# Questions at the Interface of a Nanobody and a DinB-like Protein

Target, DinB-like domain-containing protein from Spirosoma rhododendri: MDPLRHPIGTWQPQESYTLADIKQLVDQIRTLPDVYALVLADATPNDLQKQYRPGSWTVRQLIHHVADIHMLHFMRLKNALVNPGTPGILVDMDGWAALNEAQNAPVTDSLTMLKGIHQRIAFLAGSLQPEDLAVSYYHPIRQRDLTIPQALSMTVWHGEHHLAHIRLAMQSA

Starting nanobody, numbered sequentially along the chain: EVQLVESGGGLVQAGGSLRLSCVASGITLKNAILAWYRQPPGNERDWVATILGNRLFYADSVKGRFTVSRDNAKNTLYLQMNSLEPEDTATYYCWDFTGRIWGQGTLVTVSS

Modelled complex:
């Protein structure tokens, strides 16, 4: 139990989702990039170097990470719909965050990327049919299958999780 | 001295309600990022809820039954607990993420 690592708790997927649940997830996905943009709108260069705990990623690394991982989430969703049951793509998140690009690139680049990716995810999810709700892919790191709605809930949670980290970092001295 | 002090715990029958308070002294809660945790007897502290600006997050086990709020004029964080169950029996703590401080806790016992 480390409050700073999981400020909003861990991801807790439902066993099943209704179409109304999906609509709510889609609405959250559509709006989340605008919340990120608002939180970062007045961030100074010094703010972007802040961490939410000693040794954590910086604010800059966090936004690049969110954009990267949500791009990956989008690709996993598409691949699951076309080739169900295959393992999700894996990346070396710590290795990516250590790249010069992740440490120094403008946050506006990833804010733009995140907006586009979330619009694409929202469109895809909004067009799902009832039979698509049981489609799944295997998540090798979590060692479980994720249905399409569970994967959407993971995107929402992951976005809120790191938004909380950014807010914590921005409030540090 | 900086402190968070919880109160409002007690014995309540299943199905009942309680409101917990967490009063800050030495710090201002207005812009703080705050959470409630609970520690069931003989177990580790479990996350209950977080308030982060105007965003609210709840553990699945309490969604729909518990509500977090903040009164900036009184420098107080609240946890309204409704439809209490025996599994909610725990010492409840408030946590300030920014100051990295815990309150001392208030015991809630829910009898069947």
């Amino acid at each position: 139990m480390d409050p700073l690592r999981h400020p909003i708790g861990t991801w807790q997927p439902q066993e099943s989702y209704t179409l109304a649940d999906i609509k709510q997830l889609v609405d959250q996905i559509r709006t989340l990039p605008d919340v990120y943009a608002l939180v970062l709108a007045d961030a100074t260069p010094n703010d972007l170097q802040k961490q939410y705990r000693p040794g954590s990623w910086t604010v800059r690394q966090l936004i690049h990470h969110v954009a990267d991982i949500h791009m990956l989430h989008f690709m996993r969703l598409k691949n699951a719909l076309v080739n169900p049951g295959t393992p999700g793509i894996l990346v070396d998140m710590d290795g990516w965050a250590a790249l010069n690009e992740a440490q120094n690139a403008p946050v506006t680049d990833s804010l733009t990327m995140l907006k586009g990716i979330h619009q694409r995810i929202a469109f895809l999810a909004g067009s799902l049919q009832p039979e698509d709700l049981a489609v799944s892919y295997y998540h090798p790191i979590r060692q479980r299958d994720l249905t399409i709605p569970q994967a959407l809930s993971m995107t929402v949670w992951h976005g809120e999780h790191h938004l909380a980290h950014i807010r914590l970092a921005m409030q540090s001295a | 001295e900086v402190q968070l002090v919880e109160s409002g715990g007690g014995l309540v029958q299943a199905g009942g309600s309680l409101r917990l308070s967490c009063v800050a002294s030495g710090i201002t809660l207005k812009n703080a990022i705050l959470a409630w945790y609970r520690q069931p007897p003989g177990n580790e502290r479990d996350w209950v809820a977080t308030i982060l600006g105007n965003r609210l997050f709840y553990a699945d086990s309490v969604k729909g039954r518990f509500t977090v709020s903040r009164d900036n004029a009184k420098n107080t964080l609240y946890l309204q607990m409704n439809s209490l169950e025996p599994e909610d029996t725990a010492t409840y703590y408030c946590w300030d993420f920014t100051g990295r401080i815990w309150g001392q806790g208030t015991l809630v016992t829910v009898s069947s």

Every structure and every binding outcome below is computed; nothing here has been measured in a laboratory.

## CDR1, CDR2 and CDR3 against the target's helices and N-terminal loop

What happens when p.Ile33Trp, p.Phe57Asn and p.Phe97His enter together? In the starting nanobody, Ile33 (CDR1) rests against the target's Arg167, Leu168 and Gln171. Phe57 (CDR2) covers Ile8 and Glu160, and Phe97 (CDR3) sits among Pro3, Leu4, Pro7 and Leu168.

Prediction: the candidate is computed to be strongly unfavorable, so the starting design remains the current lead. The model finds no reliable placement, which leaves no new contacts to read. One likely factor is that His97 is more polar than Phe in a largely greasy setting, though the three substitutions cannot be separated.

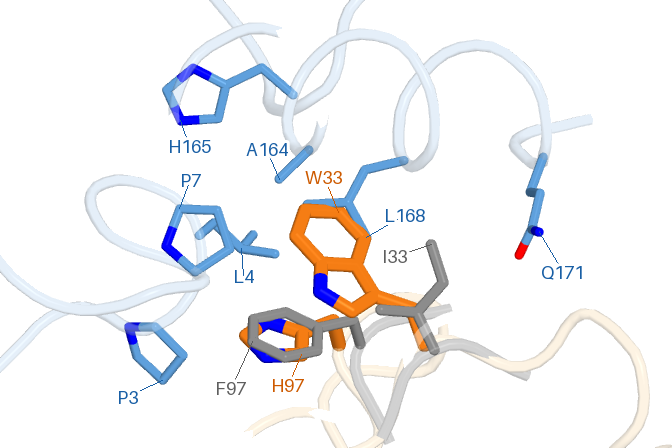
Close-up of p.Ile33Trp and p.Phe97His laid onto the earlier design's pose, old side chains gray, new ones orange, and target residues including Pro3, Leu4 and Leu168 blue. In every panel, a dashed line is a polar contact in that particular model; some don't hold up in repeat predictions, and the text doesn't count them.

And if Phe97 is left alone, while p.Ile33Trp is paired with p.Phe57Val? The old residues touch the same target residues as before: Arg167, Leu168 and Gln171 for Ile33, Ile8 and Glu160 for Phe57.

Prediction: computed binding goes down by a wide margin, and the current lead stays. Again the complex has no trustworthy pose. Trp is much bulkier than Ile, so crowding at position 33 is a plausible cause, but Val57 may contribute too.

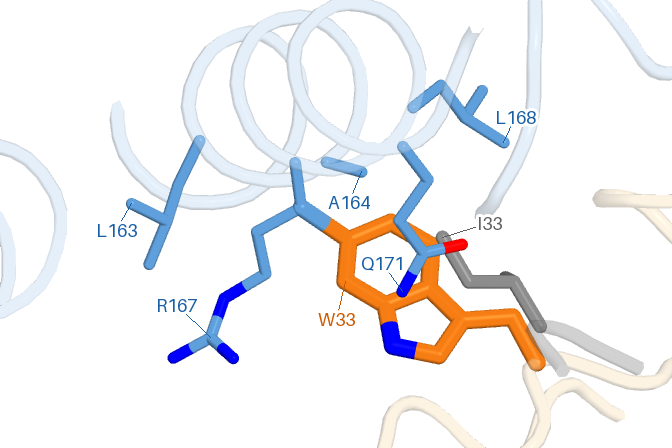
Close-up of p.Ile33Trp near the target's Leu163, Ala164, Arg167, Leu168 and Gln171.

How does the interface respond to p.Phe57Glu, p.Phe97Asn and p.Arg100Leu? Phe57 and Phe97 have the contacts already described. Arg100, in CDR3, lies against the target's Leu4, and its side chain hydrogen-bonds to the backbone of the target's Tyr52.

Prediction: this candidate is predicted to be very harmful and is not carried forward. No dependable binding pose emerges. Glu57 would bring a negative charge to a position beside the target's Glu160, also negative, so repulsion probably plays some part.

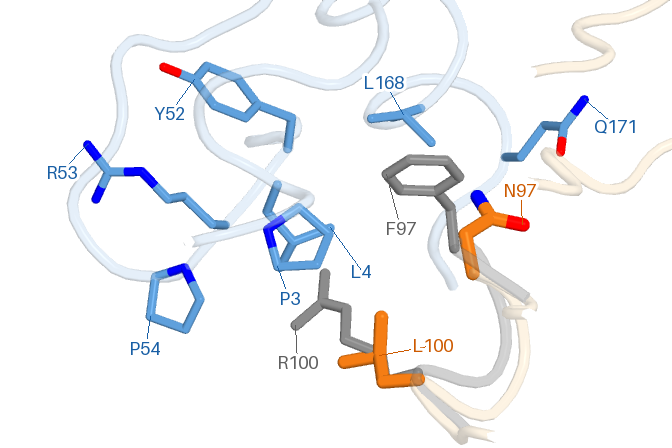
Close-up of p.Arg100Leu and p.Phe97Asn laid onto the earlier design's pose, with the target's Pro3, Leu4, Tyr52 and Leu168 among the residues drawn.

## The CDR3 tip

What do p.Leu52Ile, p.Phe97Leu and p.Arg100Glu do as a set? Leu52 (CDR2) sits against the target's Ala164 and Arg167. Phe97 still meets Pro3, Leu4, Pro7 and Leu168, and Arg100 still reaches Leu4 and the Tyr52 backbone.

Prediction: computed binding goes down, clearly though less drastically than for the candidates before it, and the lead is unchanged. Ile52 keeps Ala164 but not Arg167. Leu97 keeps Pro7 and Leu168 but loses Pro3 and Leu4, while Glu100 only grazes Leu4. Binder Trp102 also loses Met1. Leu97 is smaller than Phe, which may explain part of the lost coverage.

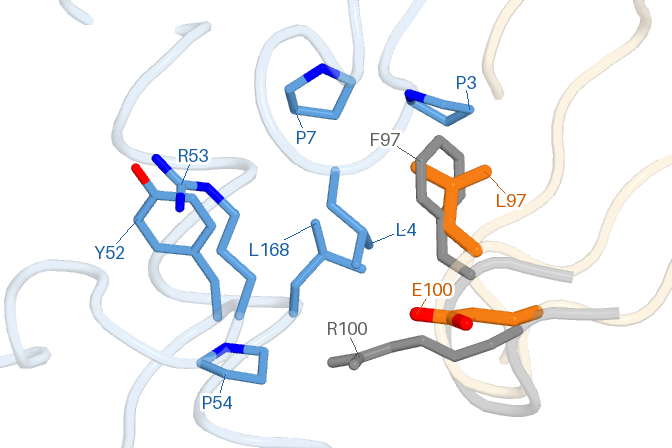
Close-up of p.Phe97Leu and p.Arg100Glu near the target's Pro3, Leu4, Pro7, Tyr52 and Leu168.

Suppose CDR3 instead takes p.Thr98Asn and p.Arg100Gln. Thr98 hydrogen-bonds to the target's Gln171, and Arg100 has its contacts with Leu4 and the Tyr52 backbone. Where does binding go?

Prediction: the pair is computed to be favorable, and this candidate becomes the current lead. Asn98 lightly touches Leu168, Gln171 and Ser172, and Gln100 makes only slight contact with Leu4. The contacts look weaker, so they do not explain the gain, nor do they show which substitution matters.

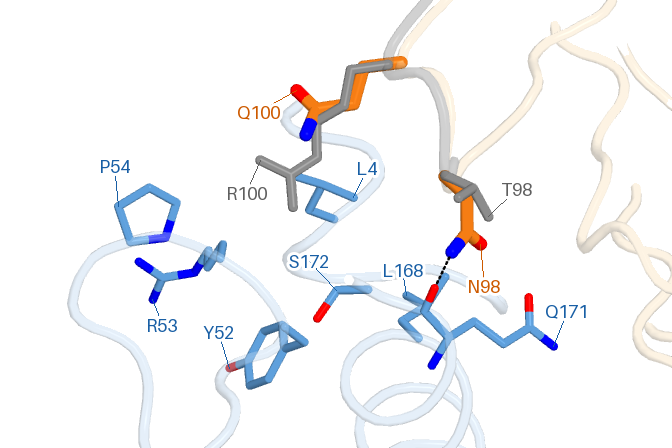
Close-up of p.Arg100Gln and p.Thr98Asn near the target's Leu4, Tyr52, Leu168, Gln171 and Ser172.

## CDR2 facing Glu160 and Arg167

What does p.Phe57His do on its own? Phe57 lies against the target's Ile8 and Glu160.

Prediction: the substitution is predicted to be helpful, and the His57 version is the new current lead. His57 keeps both neighbors, and binder Arg55 gains contact with the target's Leu163. His is aromatic like Phe but also polar, and can carry positive charge, which probably suits a place next to the acidic Glu160.

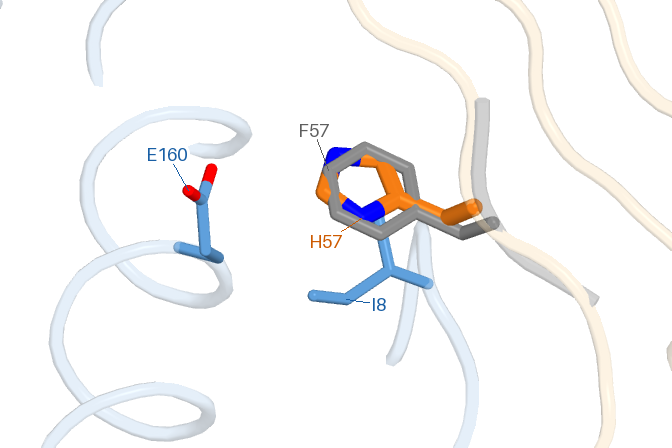
Close-up of p.Phe57His near the target's Ile8 and Glu160.

Next come p.Ala32Asn in CDR1, p.Gly53Asp in CDR2 and p.Gly99Ala in CDR3. Ala32 and Gly99 have no lasting contact with the target, and Gly53 merely brushes Arg167. What changes?

Prediction: computed binding goes up, and the triple substitution is carried forward as the current lead. Asp53 forms a salt bridge with the target's Arg167, Asn32 lightly meets Gln171, and Ala99 still touches nothing steadily. Elsewhere, Asn31 gains a backbone hydrogen bond to Arg167, while Ile33 gains Ala164 and loses Gln171. The opposite charges of Asp53 and Arg167 offer a likely reason, but the three changes are not isolated.

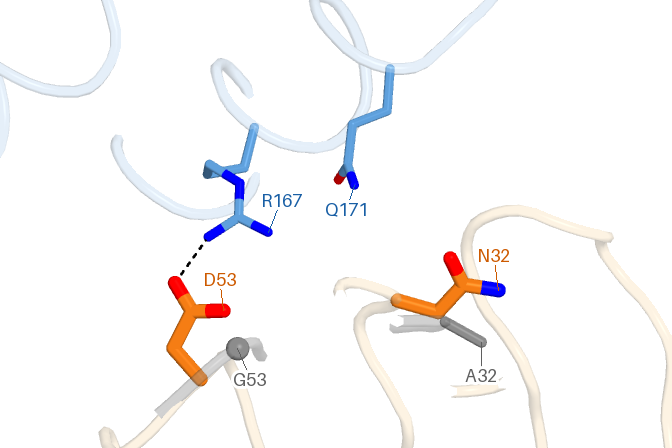
Close-up of p.Gly53Asp and p.Ala32Asn near the target's Arg167 and Gln171.

How much rests on Arg55 in CDR2? The candidate carries p.Arg55Ala alone. Arg55 lies along the target's Val35 and Leu163 and forms a salt bridge with Glu160.

Prediction: the substitution is computed to be highly unfavorable, and the lead stays as it was. Ala55 has no steady target contact. Asn31 also loses its hydrogen bond to Arg167, and Ile33 its contact with Ala164. The short, uncharged Ala cannot replace the salt bridge, which probably accounts for much of the drop.

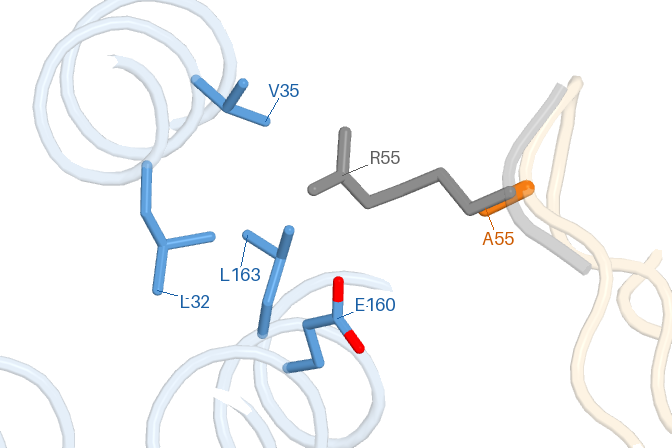
Close-up of p.Arg55Ala near the target's Leu32, Val35, Glu160 and Leu163.

## CDR2 and CDR3 in combination

Can the lead absorb p.Leu52Gln, p.His57Leu and p.Asn98His at once? Leu52 rests against the target's Ala164 and Arg167, His57 against Ile8 and Glu160, and Asn98 hydrogen-bonds to Gln171.

Prediction: computed binding goes down sharply, and none of the three is kept. The model cannot place this candidate with confidence. Gln52 puts a polar side chain where greasy Leu met Ala164, a probable weakness, although the other two substitutions may matter as much.

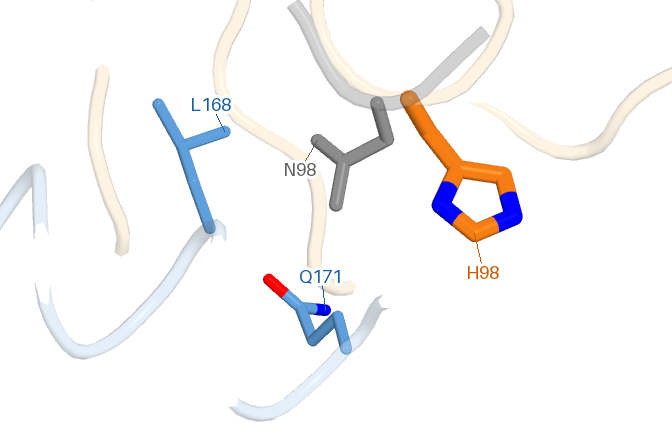
Close-up of p.Asn98His laid onto the earlier design's pose, near the target's Leu168 and Gln171.

What if two charged CDR2 residues are replaced, through p.Asp53Ala and p.Arg55Tyr? Asp53 has its salt bridge with the target's Arg167. Arg55 has its own with Glu160, along with Val35 and Leu163.

Prediction: the pair is predicted to be severely harmful, and the current lead holds. Ala53 scarcely meets Arg167. Tyr55 still touches Glu160 and Leu163 but not Val35, and His57 gains a hydrogen bond to Glu160. Losing both salt bridges is the likely reason, with the share of each unknown.

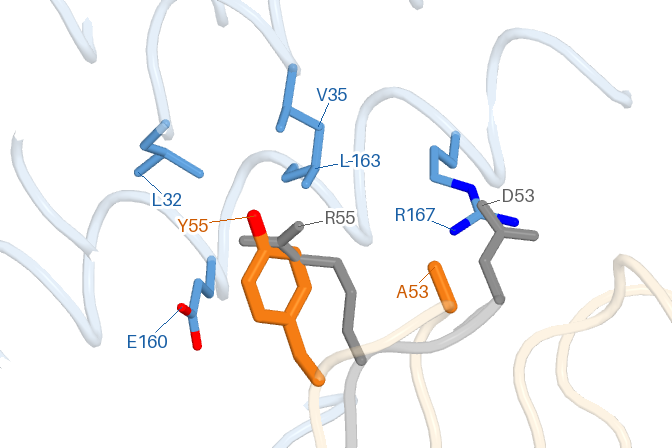
Close-up of p.Arg55Tyr and p.Asp53Ala near the target's Leu32, Val35, Glu160, Leu163 and Arg167.

Consider p.Asn32Thr, p.Phe97Asp and p.Asn98Gly. Asn32 only skims the target's Gln171, Phe97 is surrounded by Pro3, Leu4, Pro7 and Leu168, and Asn98 hydrogen-bonds to Gln171. Does the loop still hold?

Prediction: this candidate is computed to be very unfavorable and is dropped. Thr32 settles against Gln171, but Asp97 retains only Leu168, and Gly98 barely reaches Gln171. Arg45 gains a backbone-to-backbone hydrogen bond with Met1, while Asn31 loses the one to Arg167. A charged Asp among greasy residues is a plausible main problem, though not an isolated one.

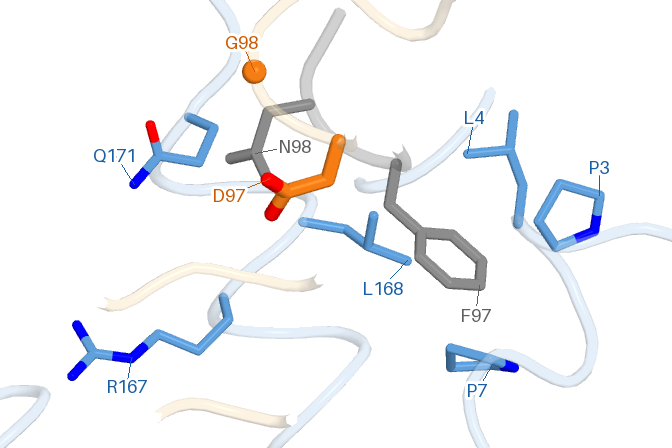
Close-up of p.Phe97Asp and p.Asn98Gly near the target's Pro3, Leu4, Pro7, Leu168 and Gln171.

What follows from p.Thr50Asn, p.Tyr58Phe and p.Phe97Tyr, all modest changes in shape? The side chain of Thr50 (CDR2) hydrogen-bonds to the backbone of the target's Pro7 and lies against Pro7 and Ile8. Tyr58 (CDR2) just meets Gln12, and Phe97 keeps its usual greasy neighbors.

Prediction: computed binding goes down steeply, leaving the lead in place. Asn50 keeps the hydrogen bond and Ile8, and Phe58 loses its slight contact. Tyr97 loses Leu4 but gains a hydrogen bond to the Pro7 backbone, and Asn31 loses the one to Arg167. So much contact survives that the size of the fall is not well explained.

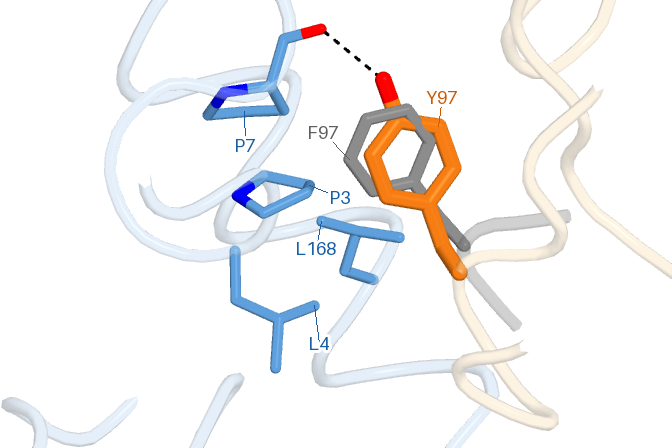
Close-up of p.Phe97Tyr near the target's Pro3, Leu4, Pro7 and Leu168.

How do p.Ile33Leu and p.Phe97Trp fare, when both keep greasy side chains? Ile33 now rests against the target's Ala164 and Leu168, and Phe97 against Pro3, Leu4, Pro7 and Leu168.

Prediction: the pair is predicted to be strongly harmful, and the current lead remains. Leu33 retains only Leu168, and Trp97 only Leu4 and Leu168. The hydrogen bond from Asn31 to Arg167 is lost as well. Greasy character alone seems insufficient; the altered shapes probably fit less well.

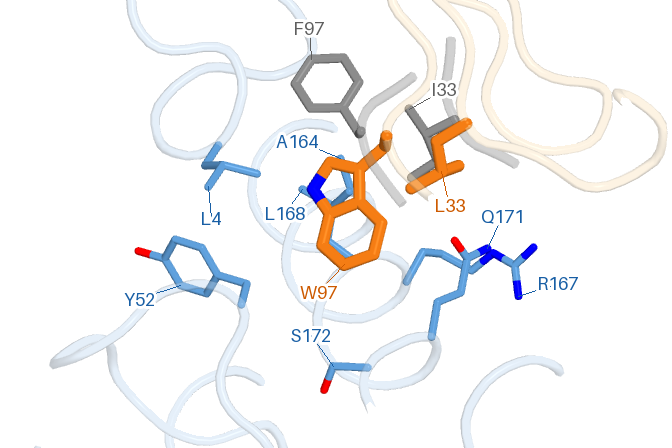
Close-up of p.Phe97Trp and p.Ile33Leu near the target's Leu4, Ala164, Arg167, Leu168 and Gln171.

Could a large aromatic stand in for Arg55? The candidate combines p.Arg55Trp with p.Tyr58Phe and p.Ala59Val. Arg55 has Val35, Leu163 and the Glu160 salt bridge, while Tyr58 and Ala59 (both CDR2) only graze the target's Gln12.

Prediction: the combination is computed to be markedly unfavorable and is set aside. Trp55 touches Leu32, Val35, Glu160 and Leu163, and His57 gains a hydrogen bond to Glu160. Phe58 and Val59 change little. However, Asn31 loses its hydrogen bond to Gln171, and Leu52 its contact with Arg167. Trp has no charge to pair with Glu160, which may outweigh its broad contact.

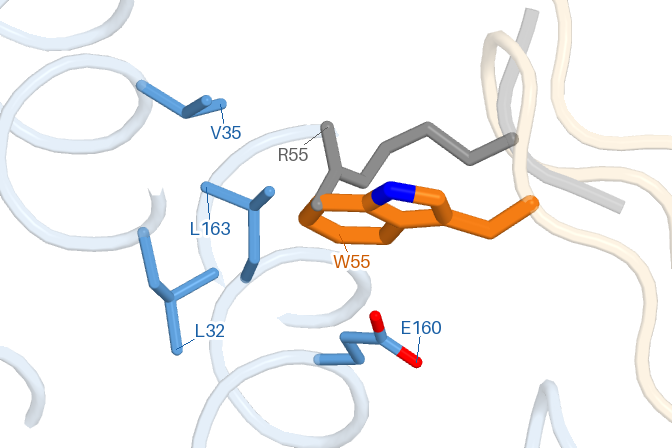
Close-up of p.Arg55Trp near the target's Leu32, Val35, Glu160 and Leu163.

## Position 52 and its CDR2 neighbors

What does p.Leu52Glu do by itself? Leu52 sits against the target's Ala164 and Arg167.

Prediction: computed binding goes down by a large amount, and Leu52 stays in the lead. The model offers no confident placement. Glu could in principle attract Arg167, yet a charged side chain is probably a poor substitute for greasy Leu beside Ala164.

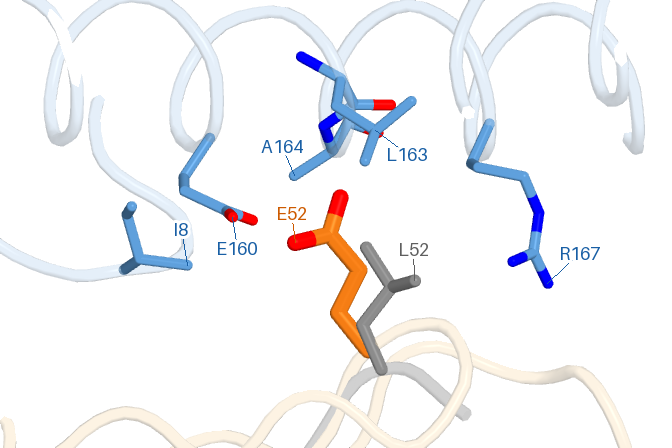
Close-up of p.Leu52Glu laid onto the earlier design's pose, near the target's Glu160, Ala164 and Arg167.

Finally, what becomes of p.Leu52Trp, p.Asp53Tyr and p.Arg55Lys together? Leu52 meets Ala164 and Arg167, Asp53 is salt-bridged to Arg167, and Arg55 is salt-bridged to Glu160 while touching Val35 and Leu163.

Prediction: the candidate is predicted to be extremely harmful, and the lead is retained. Its pose is too uncertain to show new contacts. Lys55 keeps a positive charge, so charge loss there cannot be the reason; the bulk of Trp52 may be, but the substitutions are not separated.

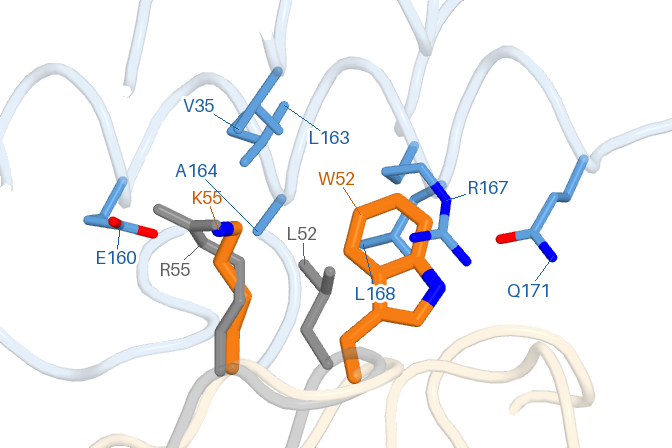
Close-up of p.Leu52Trp and p.Arg55Lys laid onto the earlier design's pose, near the target's Glu160, Leu163, Ala164 and Arg167.

## The whole interface

Which design leads at the end? It is the one carrying p.Ala32Asn, p.Gly53Asp, p.Phe57His, p.Thr98Asn, p.Gly99Ala and p.Arg100Gln, with computed binding far above the start.

Final nanobody: EVQLVESGGGLVQAGGSLRLSCVASGITLKNNILAWYRQPPGNERDWVATILDNRLHYADSVKGRFTVSRDNAKNTLYLQMNSLEPEDTATYYCWDFNAQIWGQGTLVTVSS

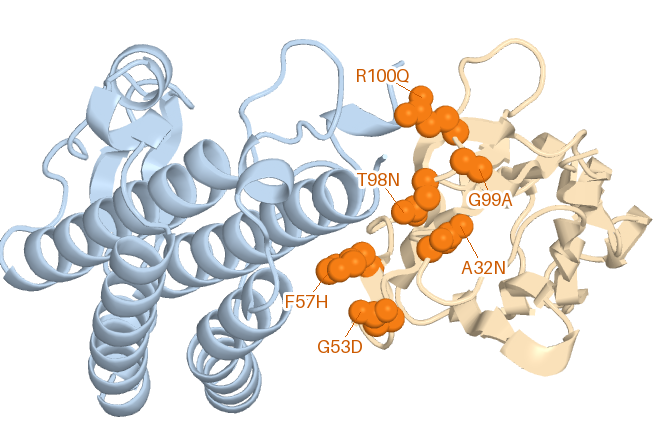
The whole final complex, target pale blue and binder pale orange, with side chains that differ from the start as orange spheres.

## What this target wants from a binder

Which positions carry the interface? The predictions speak most clearly where one substitution stands alone. They favor Arg at binder position 55, facing the target's Glu160, Val35 and Leu163: Ala is sharply worse. Tyr, Trp and Lys also fall, but only in company. They favor greasy Leu at 52 against Ala164 and Arg167; Glu alone is very harmful, and Ile, Gln and Trp appear only in losing combinations. At 57 they favor His beside Ile8 and Glu160.

Where is the evidence shared? Phe97, among Pro3, Leu4, Pro7 and Leu168, has no successful replacement, polar or greasy, but none is tested alone. Ile33 is similar, with Trp and Leu both in failing groups. Asp53 opposite Arg167 arrives in a favorable group and leaves in unfavorable ones. Asn98 and Gln100 help as a pair, for reasons the contacts leave open.

What is best avoided? The predictions disfavor losing the charge at 55, placing a charged side chain at 52, and, more tentatively, putting polar or charged groups at 97 or a negative charge at 57 near Glu160.